User: The target is a CRM domain-containing protein from a Gammaproteobacteria bacterium.

Target sequence: MFKKNAQKKYLRKLGHKLKPVVFIGNSGLSESVLKELFSTINHHELIKIKIKASNRIIRDQIIDEICKKTATQLVTQIGGIALIYKKNPETPKIKLPK

Starting antibody Fv, numbered sequentially along each chain: VH: QVQLQQSDAELVKPGASVKISCKASGYAFTGFQMHWAKQKPEQGLEWIGYIQPSDGETKYNEKFKGKATLTADKSSSTAYMQLNSLTSEDSAVYFCKREGFDHWGQGTTLTVSS VL: DIQMTQSPASLSVSVGETVTITCRASENINNLLAWYQQKQGKSPQLLVYAASNLEDGVPSRFSGSGSGTQYSLKINSLQSEDFGSYYCQHYNYYLTTFGGGTRLEIK

In silico complex, binder last:
Amino acid sequence: MFKKNAQKKYLRKLGHKLKPVVFIGNSGLSESVLKELFSTINHHELIKIKIKASNRIIRDQIIDEICKKTATQLVTQIGGIALIYKKNPETPKIKLPK
Amino acid sequence: QVQLQQSDAELVKPGASVKISCKASGYAFTGFQMHWAKQKPEQGLEWIGYIQPSDGETKYNEKFKGKATLTADKSSSTAYMQLNSLTSEDSAVYFCKREGFDHWGQGTTLTVSS
Amino acid sequence: DIQMTQSPASLSVSVGETVTITCRASENINNLLAWYQQKQGKSPQLLVYAASNLEDGVPSRFSGSGSGTQYSLKINSLQSEDFGSYYCQHYNYYLTTFGGGTRLEIK
Repeated sequence: MFKKNAQKKYLRKLGHKLKPVVFIGNSGLSESVLKELFSTINHHELIKIKIKASNRIIRDQIIDEICKKTATQLVTQIGGIALIYKKNPETPKIKLPK
Repeated sequence: QVQLQQSDAELVKPGASVKISCKASGYAFTGFQMHWAKQKPEQGLEWIGYIQPSDGETKYNEKFKGKATLTADKSSSTAYMQLNSLTSEDSAVYFCKREGFDHWGQGTTLTVSS
Repeated sequence: DIQMTQSPASLSVSVGETVTITCRASENINNLLAWYQQKQGKSPQLLVYAASNLEDGVPSRFSGSGSGTQYSLKINSLQSEDFGSYYCQHYNYYLTTFGGGTRLEIK
């Protein structure tokens, strides 16, 4: 959870122009998709992902599972696109406002 | 609401095989791995393996290779675990669990008795 | 393979006491650890994920902490409904490993 609203707002602004870099399709959360998610989050800290699902309930279930499994925080969601964040404590790239 | 309904308890003889089912509802069955775990009363939980229902990919804990076989039927949203060459050491409660943390079946008790 | 060593194996305590249960991983697991409570005859229920995130609906007297190879679950002011078994779980994109469990008994 973000400790301050300012941090979430900053990340939302920073992520606004990002394009989705991980796509989750009809095959769902396979081992290969999860491996890509873990690697991509660790490299970039802030990424957009795109989820294609048959309805909103299924989509939101997948997003929730991704966030829990990758230990990421959901910054914002617009339809099937989610912006998620996790600090890399060994090689941090994004400096959050205090 | 995610639900996983497992088949009823089994009482079987040593050397037999058993097939435990786990019927899923409330989510996209092919979108998540289905995991299985073993629990003996005096021993904790042991992970057996998983199946990805979308393509049938499986992965097993080495301890259970040759003992357990995982399959899935997409048309009925049901996952199966077959246990072969049963011995008293296979007596346990077996759980199916959807990928993630919260969604467990109710457990199936297997008793192997001579 | 990653091994999870959970301690203590059992603990007998009174209502109102504070309890700490620990899990040690054989290598750094980067906070990819969950804690579960299991009541007799029931399936496990999630308490904590990602080492320190409390699951919705779990009382705030439960908390998770740790990093690297050392992780803890703390229960402040134990209630009578808290007795049962507790398990840690390491997870990643293809592996799942449980700790040996802790049986918490009310004295």

Expert: All structures and binding effects discussed here are predicted by computation, not measured.

User: Heavy-chain G31, in CDR-H1, makes a backbone hydrogen bond with target L29. What does G31F do?

Expert: It is predicted to strengthen binding, and this variant becomes the template. F31 keeps the hydrogen bond and adds contacts with target G25, N26, G28, A53 and I62. The ring probably fills space that glycine leaves empty.

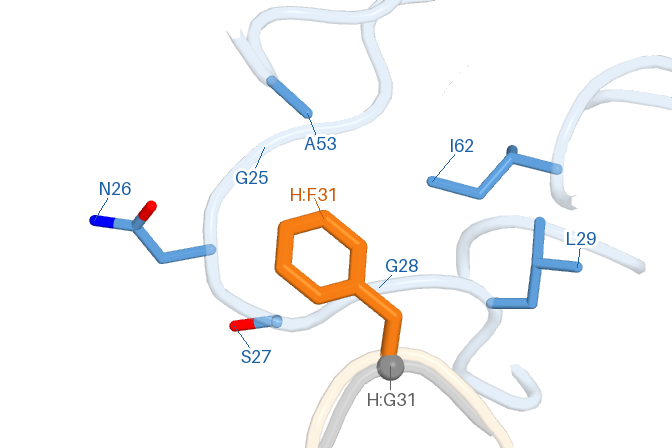
Heavy-chain G31F by target G25 to L29, A53 and I62, with the old side chain gray, the new one orange and target residues blue. In every panel, a dashed line is a polar contact in that particular model; a bond that most other predictions lack is treated as absent in the text.

User: What about heavy-chain F32I/S54Y? F32 rests against target L29, Q61, I62 and E65, while S54, in CDR-H2, hydrogen-bonds to the backbone of target S27.

Expert: The predicted effect is strongly negative, so the template stands. I32 has no lasting contact, and Y54 lies against target N26 and S27 without the hydrogen bond. Isoleucine may lack the reach of the ring, though either edit could contribute.

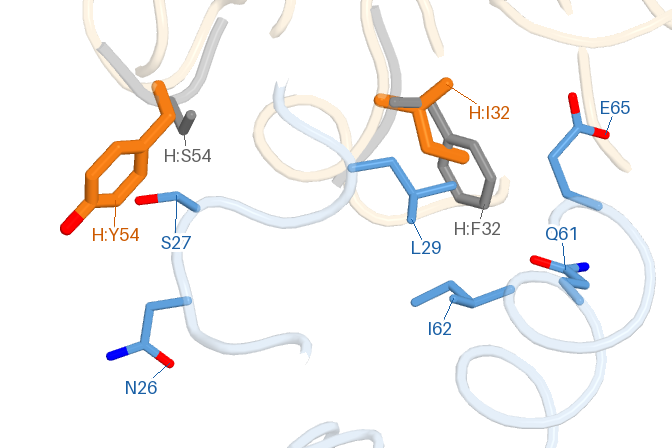
Heavy-chain F32I/S54Y with target N26, S27, L29, Q61, I62 and E65.

User: In CDR-L3, light-chain Y93 covers target L34, K35 and F38, and Y94 touches target E31. How does Y93D/Y94W fare?

Expert: This variant is expected to be a weaker binder and is dropped. W94 reaches target E31 and K35, but D93 falls out of steady contact. A short, charged side chain probably suits this largely nonpolar helix face poorly.

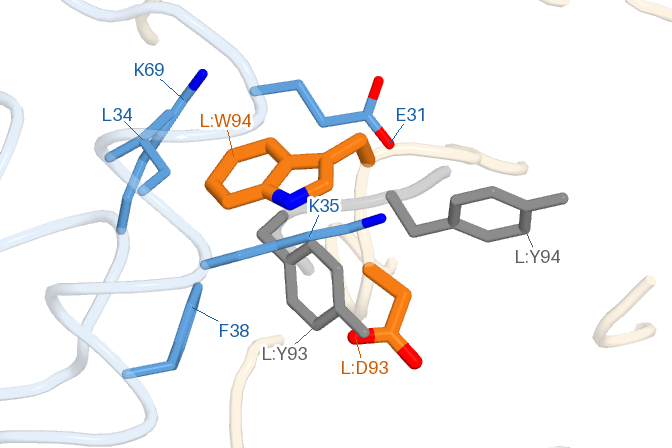
Light-chain Y93D/Y94W with target E31, L34, K35, F38 and K69.

User: Suppose heavy-chain S54R is paired with light-chain Y49S. S54 bonds to target S27, and Y49, in the framework, lies along target K68.

Expert: The pair is predicted to destabilize the complex severely and is discarded. The antibody can no longer be placed with confidence, so there are no contacts to explain the result or apportion it between the edits.

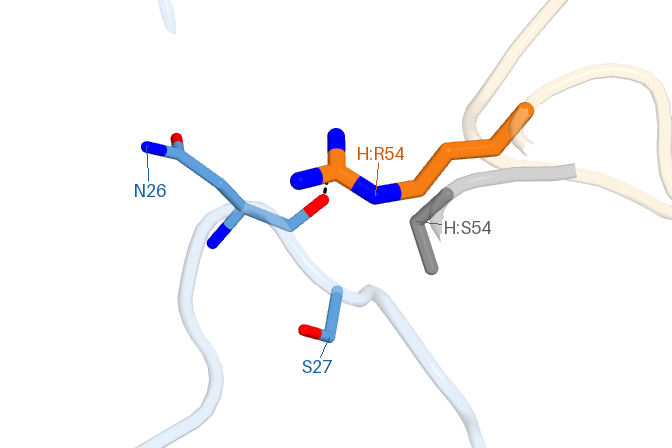
Heavy-chain S54R with target N26 and S27.

User: Heavy-chain F101, in CDR-H3, sits against target K68 and K69. What happens with F101D?

Expert: It is predicted to diminish binding, and F101 stays. Despite its opposite charge, D101 engages neither lysine steadily, and new contacts elsewhere do not compensate. A ring lying along the lysines' hydrocarbon stems seems more useful here than a short acid.

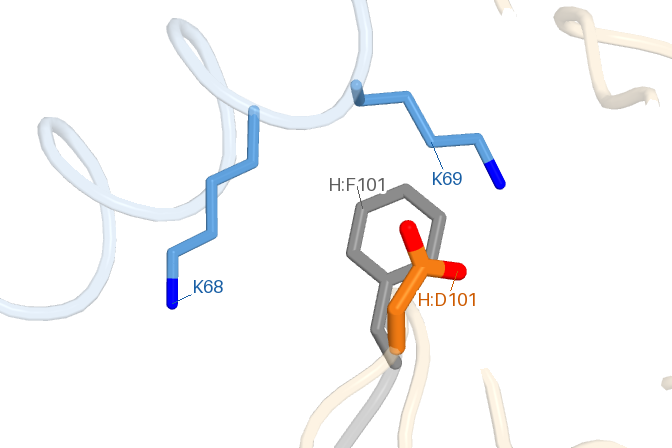
Heavy-chain F101D with target K68 and K69.

User: And heavy-chain F101D with light-chain Y93R? These replace the rings on target K68 and K69 and on target L34, K35 and F38.

Expert: This variant is expected to be a far weaker binder, and the template is retained. No reliable binding arrangement emerges. Since F101D alone costs less, Y93R probably adds to the damage, perhaps by putting charge on a nonpolar patch.

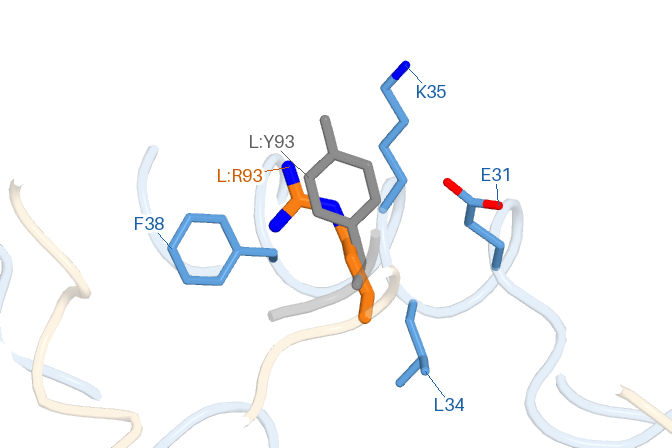
Light-chain Y93R with target E31, L34, K35 and F38.

User: Light-chain L32, in CDR-L1, leans on target F38. What does L32G change?

Expert: The predicted effect is roughly neutral, and the edit is not kept. G32 makes no persistent contact, and light-chain Y91 loses its hydrogen bond to the backbone of target K68. Apparently the leucine contributes little.

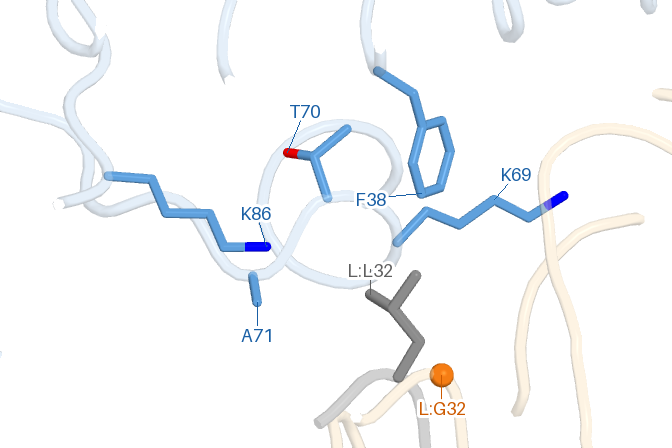
Light-chain L32G with target F38, K69, T70, A71 and K86.

User: How about light-chain Y49Q/Y94H, where the tyrosines contact target K68 and E31, respectively?

Expert: These edits are predicted to weaken binding, so both tyrosines remain. H94 still meets target E31, while Q49 only grazes target K68. Losing the flat surface against that lysine is a plausible cause, though neither edit is tested alone.

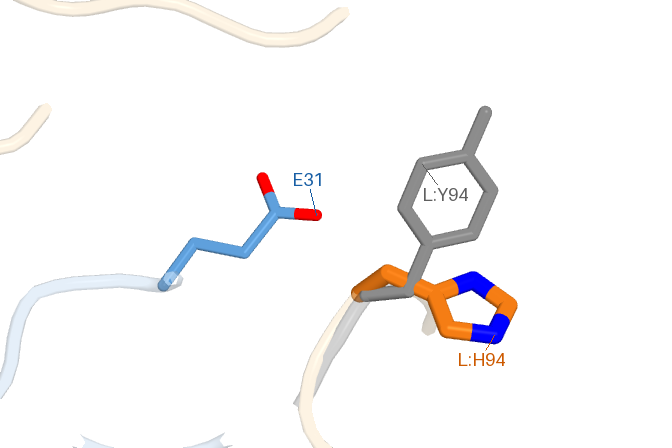
Light-chain Y94H with target E31.

User: Take heavy-chain S54Y with light-chain Y93M. The serine bonds to target S27, and the tyrosine spans target L34, K35 and F38.

Expert: The predicted effect is negative, and the template is unchanged. M93 preserves the tyrosine's contacts, while Y54 again touches target N26 and S27 without the hydrogen bond. That missing bond may matter, or methionine may fit less snugly than a ring.

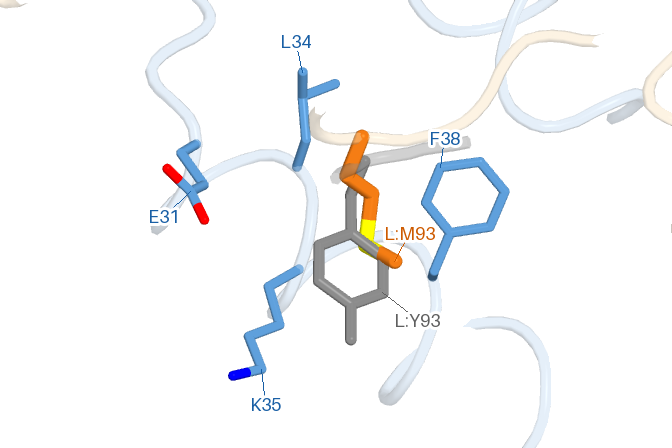
Light-chain Y93M with target E31, L34, K35 and F38.

User: Heavy-chain E99, in CDR-H3, touches target L29 and forms a salt bridge with target K69. What if E99D joins light-chain L32Y, at the position facing target F38?

Expert: Together they are predicted to stabilize the complex, giving a new template. D99 keeps the salt bridge but leaves target L29. Y32 stays on target F38, reaches T70 and hydrogen-bonds to K86. The tyrosine's length and hydroxyl could explain the gain, but the shorter acid may help too.

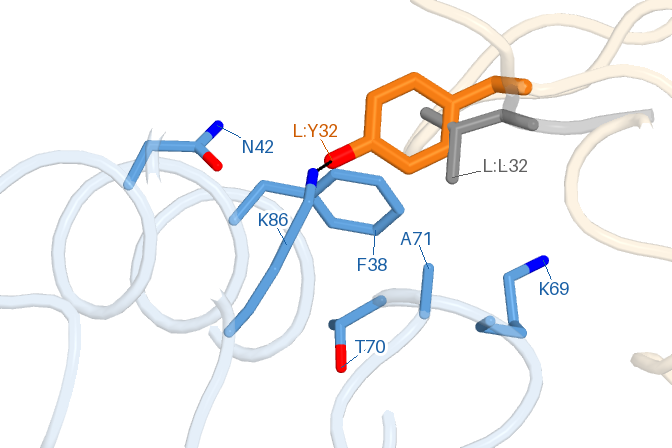
Light-chain L32Y with target F38, N42, K69, T70, A71 and K86.

User: Heavy-chain F31 now contacts target G28, L29 and I62, and light-chain Y93 contacts target E31, L34, K35 and F38. What comes of heavy-chain F31G with light-chain Y93P?

Expert: The combination is predicted to diminish binding and is set aside. G31 retains only the backbone bond to target L29, and P93 loses target E31. Heavy-chain S54 and D102 also lose polar contacts. This fits the earlier benefit of F31, although the proline may share the cost.

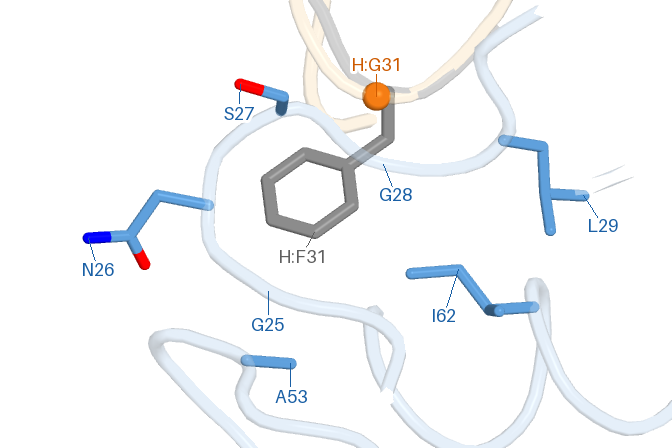
Heavy-chain F31G with target G25 to L29, A53 and I62.

User: In CDR-H3, heavy-chain G100 hydrogen-bonds through its backbone to target E65, and D102 forms a salt bridge with target K68. What about G100H/D102Y?

Expert: Predicted binding is about the same, so the template holds. H100 keeps the backbone bond and both touches and hydrogen-bonds to target K69. Y102 trades the salt bridge for hydrogen bonds to target D64 and K68. The gains may simply offset the lost charge pair and the cost of stripping water from polar groups.

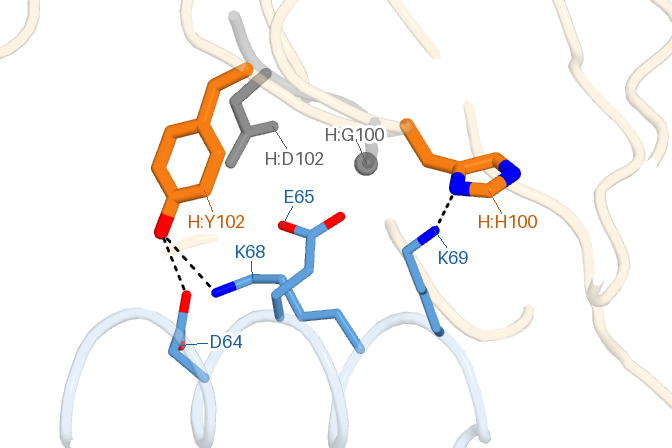
Heavy-chain G100H/D102Y with target D64, E65, K68 and K69.

User: Heavy-chain Q52, in CDR-H2, bonds to the backbone of target S27 and touches target S30. How does Q52W do?

Expert: Expect a weaker binder, so Q52 stays. W52 lies across target G28, L29 and S30, but both it and heavy-chain S54 lose their hydrogen bonds to target S27. This loop seems to reward well-placed polar groups over bulk.

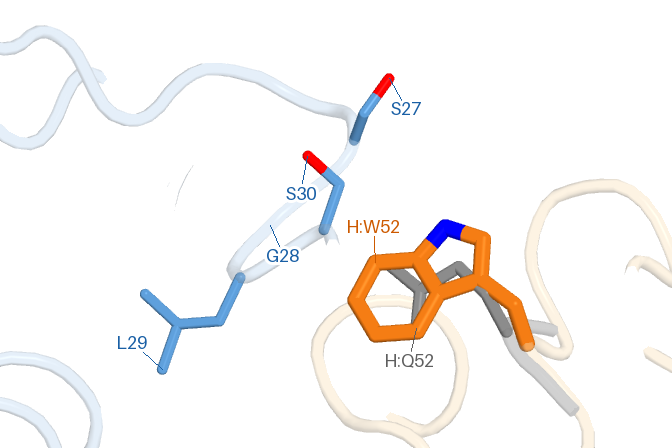
Heavy-chain Q52W with target S27, G28, L29 and S30.

User: What does heavy-chain G100L/D102G do, given the backbone bond from G100 to target E65 and the salt bridge from D102 to target K68?

Expert: It is predicted to boost binding and becomes the template. L100 keeps the backbone bond and rests on target K69, while G102 only brushes target E65. Heavy-chain Q33 gains hydrogen bonds to target L29 and K69, though heavy-chain R98 loses its salt bridge to target E65 and Y50 its bond to target E31. Leucine may cover the lysine's stem well, or glycine may let the loop settle; their effects cannot be separated.

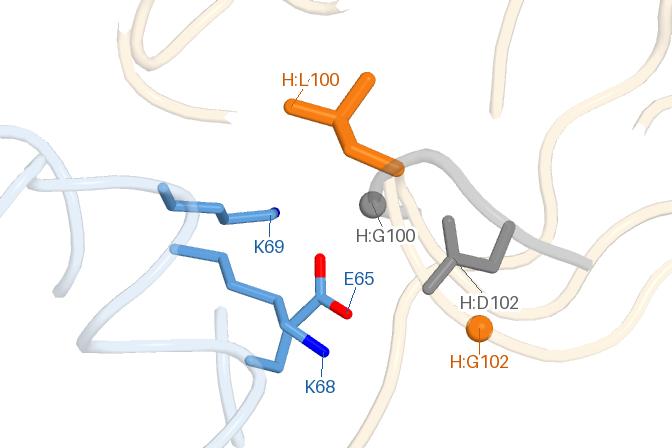
Heavy-chain G100L/D102G with target E65, K68 and K69.

User: Consider heavy-chain F32L/F101M. F32 contacts target L29, Q61, I62 and E65, and F101 now contacts target E65, K68 and K69.

Expert: These edits are predicted to weaken binding sharply and are not adopted. L32 loses target Q61 and I62, M101 loses target E65, and heavy-chain Q33 gives up its new hydrogen bonds. As the earlier replacements at these positions suggest, the rings' shape probably matters, beyond their being nonpolar.

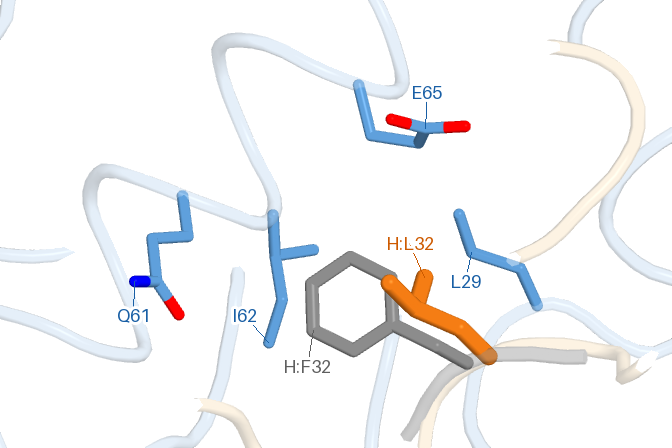
Heavy-chain F32L with target L29, Q61, I62 and E65.

User: What about heavy-chain Q33Y with light-chain Y94F? Q33, in CDR-H1, bonds to target L29 and K69, and Y94 touches target E31.

Expert: The predicted effect is close to neutral, leaving the template in place. Y33 exchanges those bonds for contacts with target L29, S30 and L34 and a bond to the backbone of target E31. F94 touches target E31 and K35, while heavy-chain K59 loses its salt bridge to target E31. Gains and losses appear to cancel.

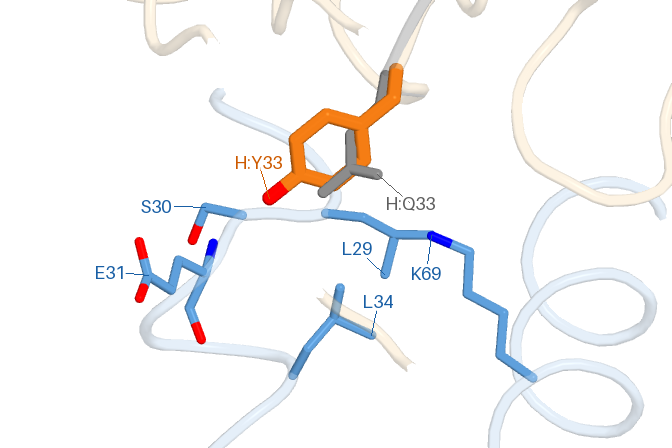
Heavy-chain Q33Y with target L29, S30, E31, L34 and K69.

User: Light-chain N53, in CDR-L2, has only a glancing contact with target M1. What does N53L do?

Expert: Binding is predicted to be essentially unchanged, and N53 stays. L53 likewise just skims target M1, so the position is probably too peripheral for this swap to matter.

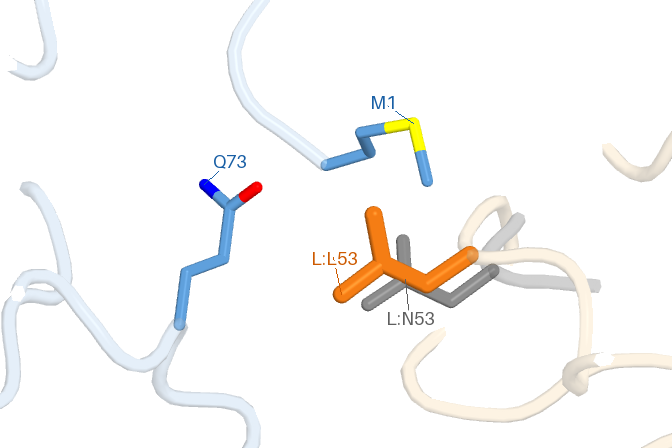
Light-chain N53L with target M1 and Q73.

User: Which design is best overall, and what does this target want from a binder?

Expert: The best carries heavy-chain G31F/E99D/G100L/D102G and light-chain L32Y. It is expected to be a much stronger binder than the start, and its interface is modelled with confidence.

Final sequence: VH: QVQLQQSDAELVKPGASVKISCKASGYAFTFFQMHWAKQKPEQGLEWIGYIQPSDGETKYNEKFKGKATLTADKSSSTAYMQLNSLTSEDSAVYFCKRDLFGHWGQGTTLTVSS VL: DIQMTQSPASLSVSVGETVTITCRASENINNYLAWYQQKQGKSPQLLVYAASNLEDGVPSRFSGSGSGTQYSLKINSLQSEDFGSYYCQHYNYYLTTFGGGTRLEIK

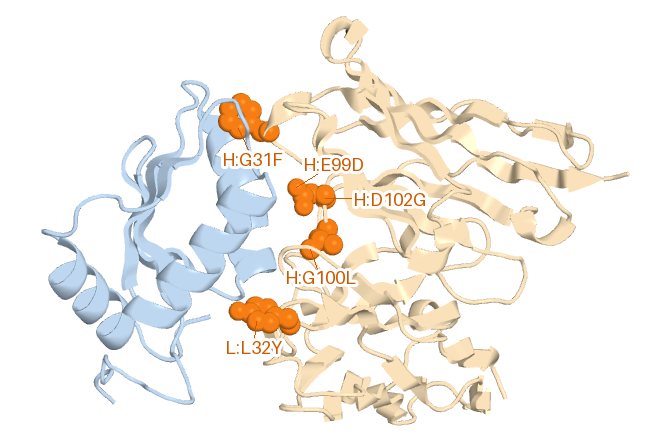
The final complex, with the target pale blue, the binder pale orange and side chains that differ from the start as orange spheres.

The predictions favor aromatic rings at the main contacts: heavy-chain F31 and F32 around target L29 and I62, heavy-chain F101 and light-chain Y49 along target K68, and light-chain Y93 on target L34, K35 and F38. Only heavy-chain positions 31 and 101 have single-edit support among these.

Around target K69, they favor an acid at heavy-chain 99 and leucine at 100, accompanied by glycine at 102, so a salt bridge from 102 appears dispensable. Light-chain Y32, which arrives with heavy-chain D99, extends the interface beyond target F38. The backbone of target S27 seems best served by the hydrogen bonds of heavy-chain Q52 and S54.

The predictions argue against bulky residues at those CDR-H2 positions, charges at heavy-chain 101 or light-chain 93, and nonaromatic replacements for the central rings.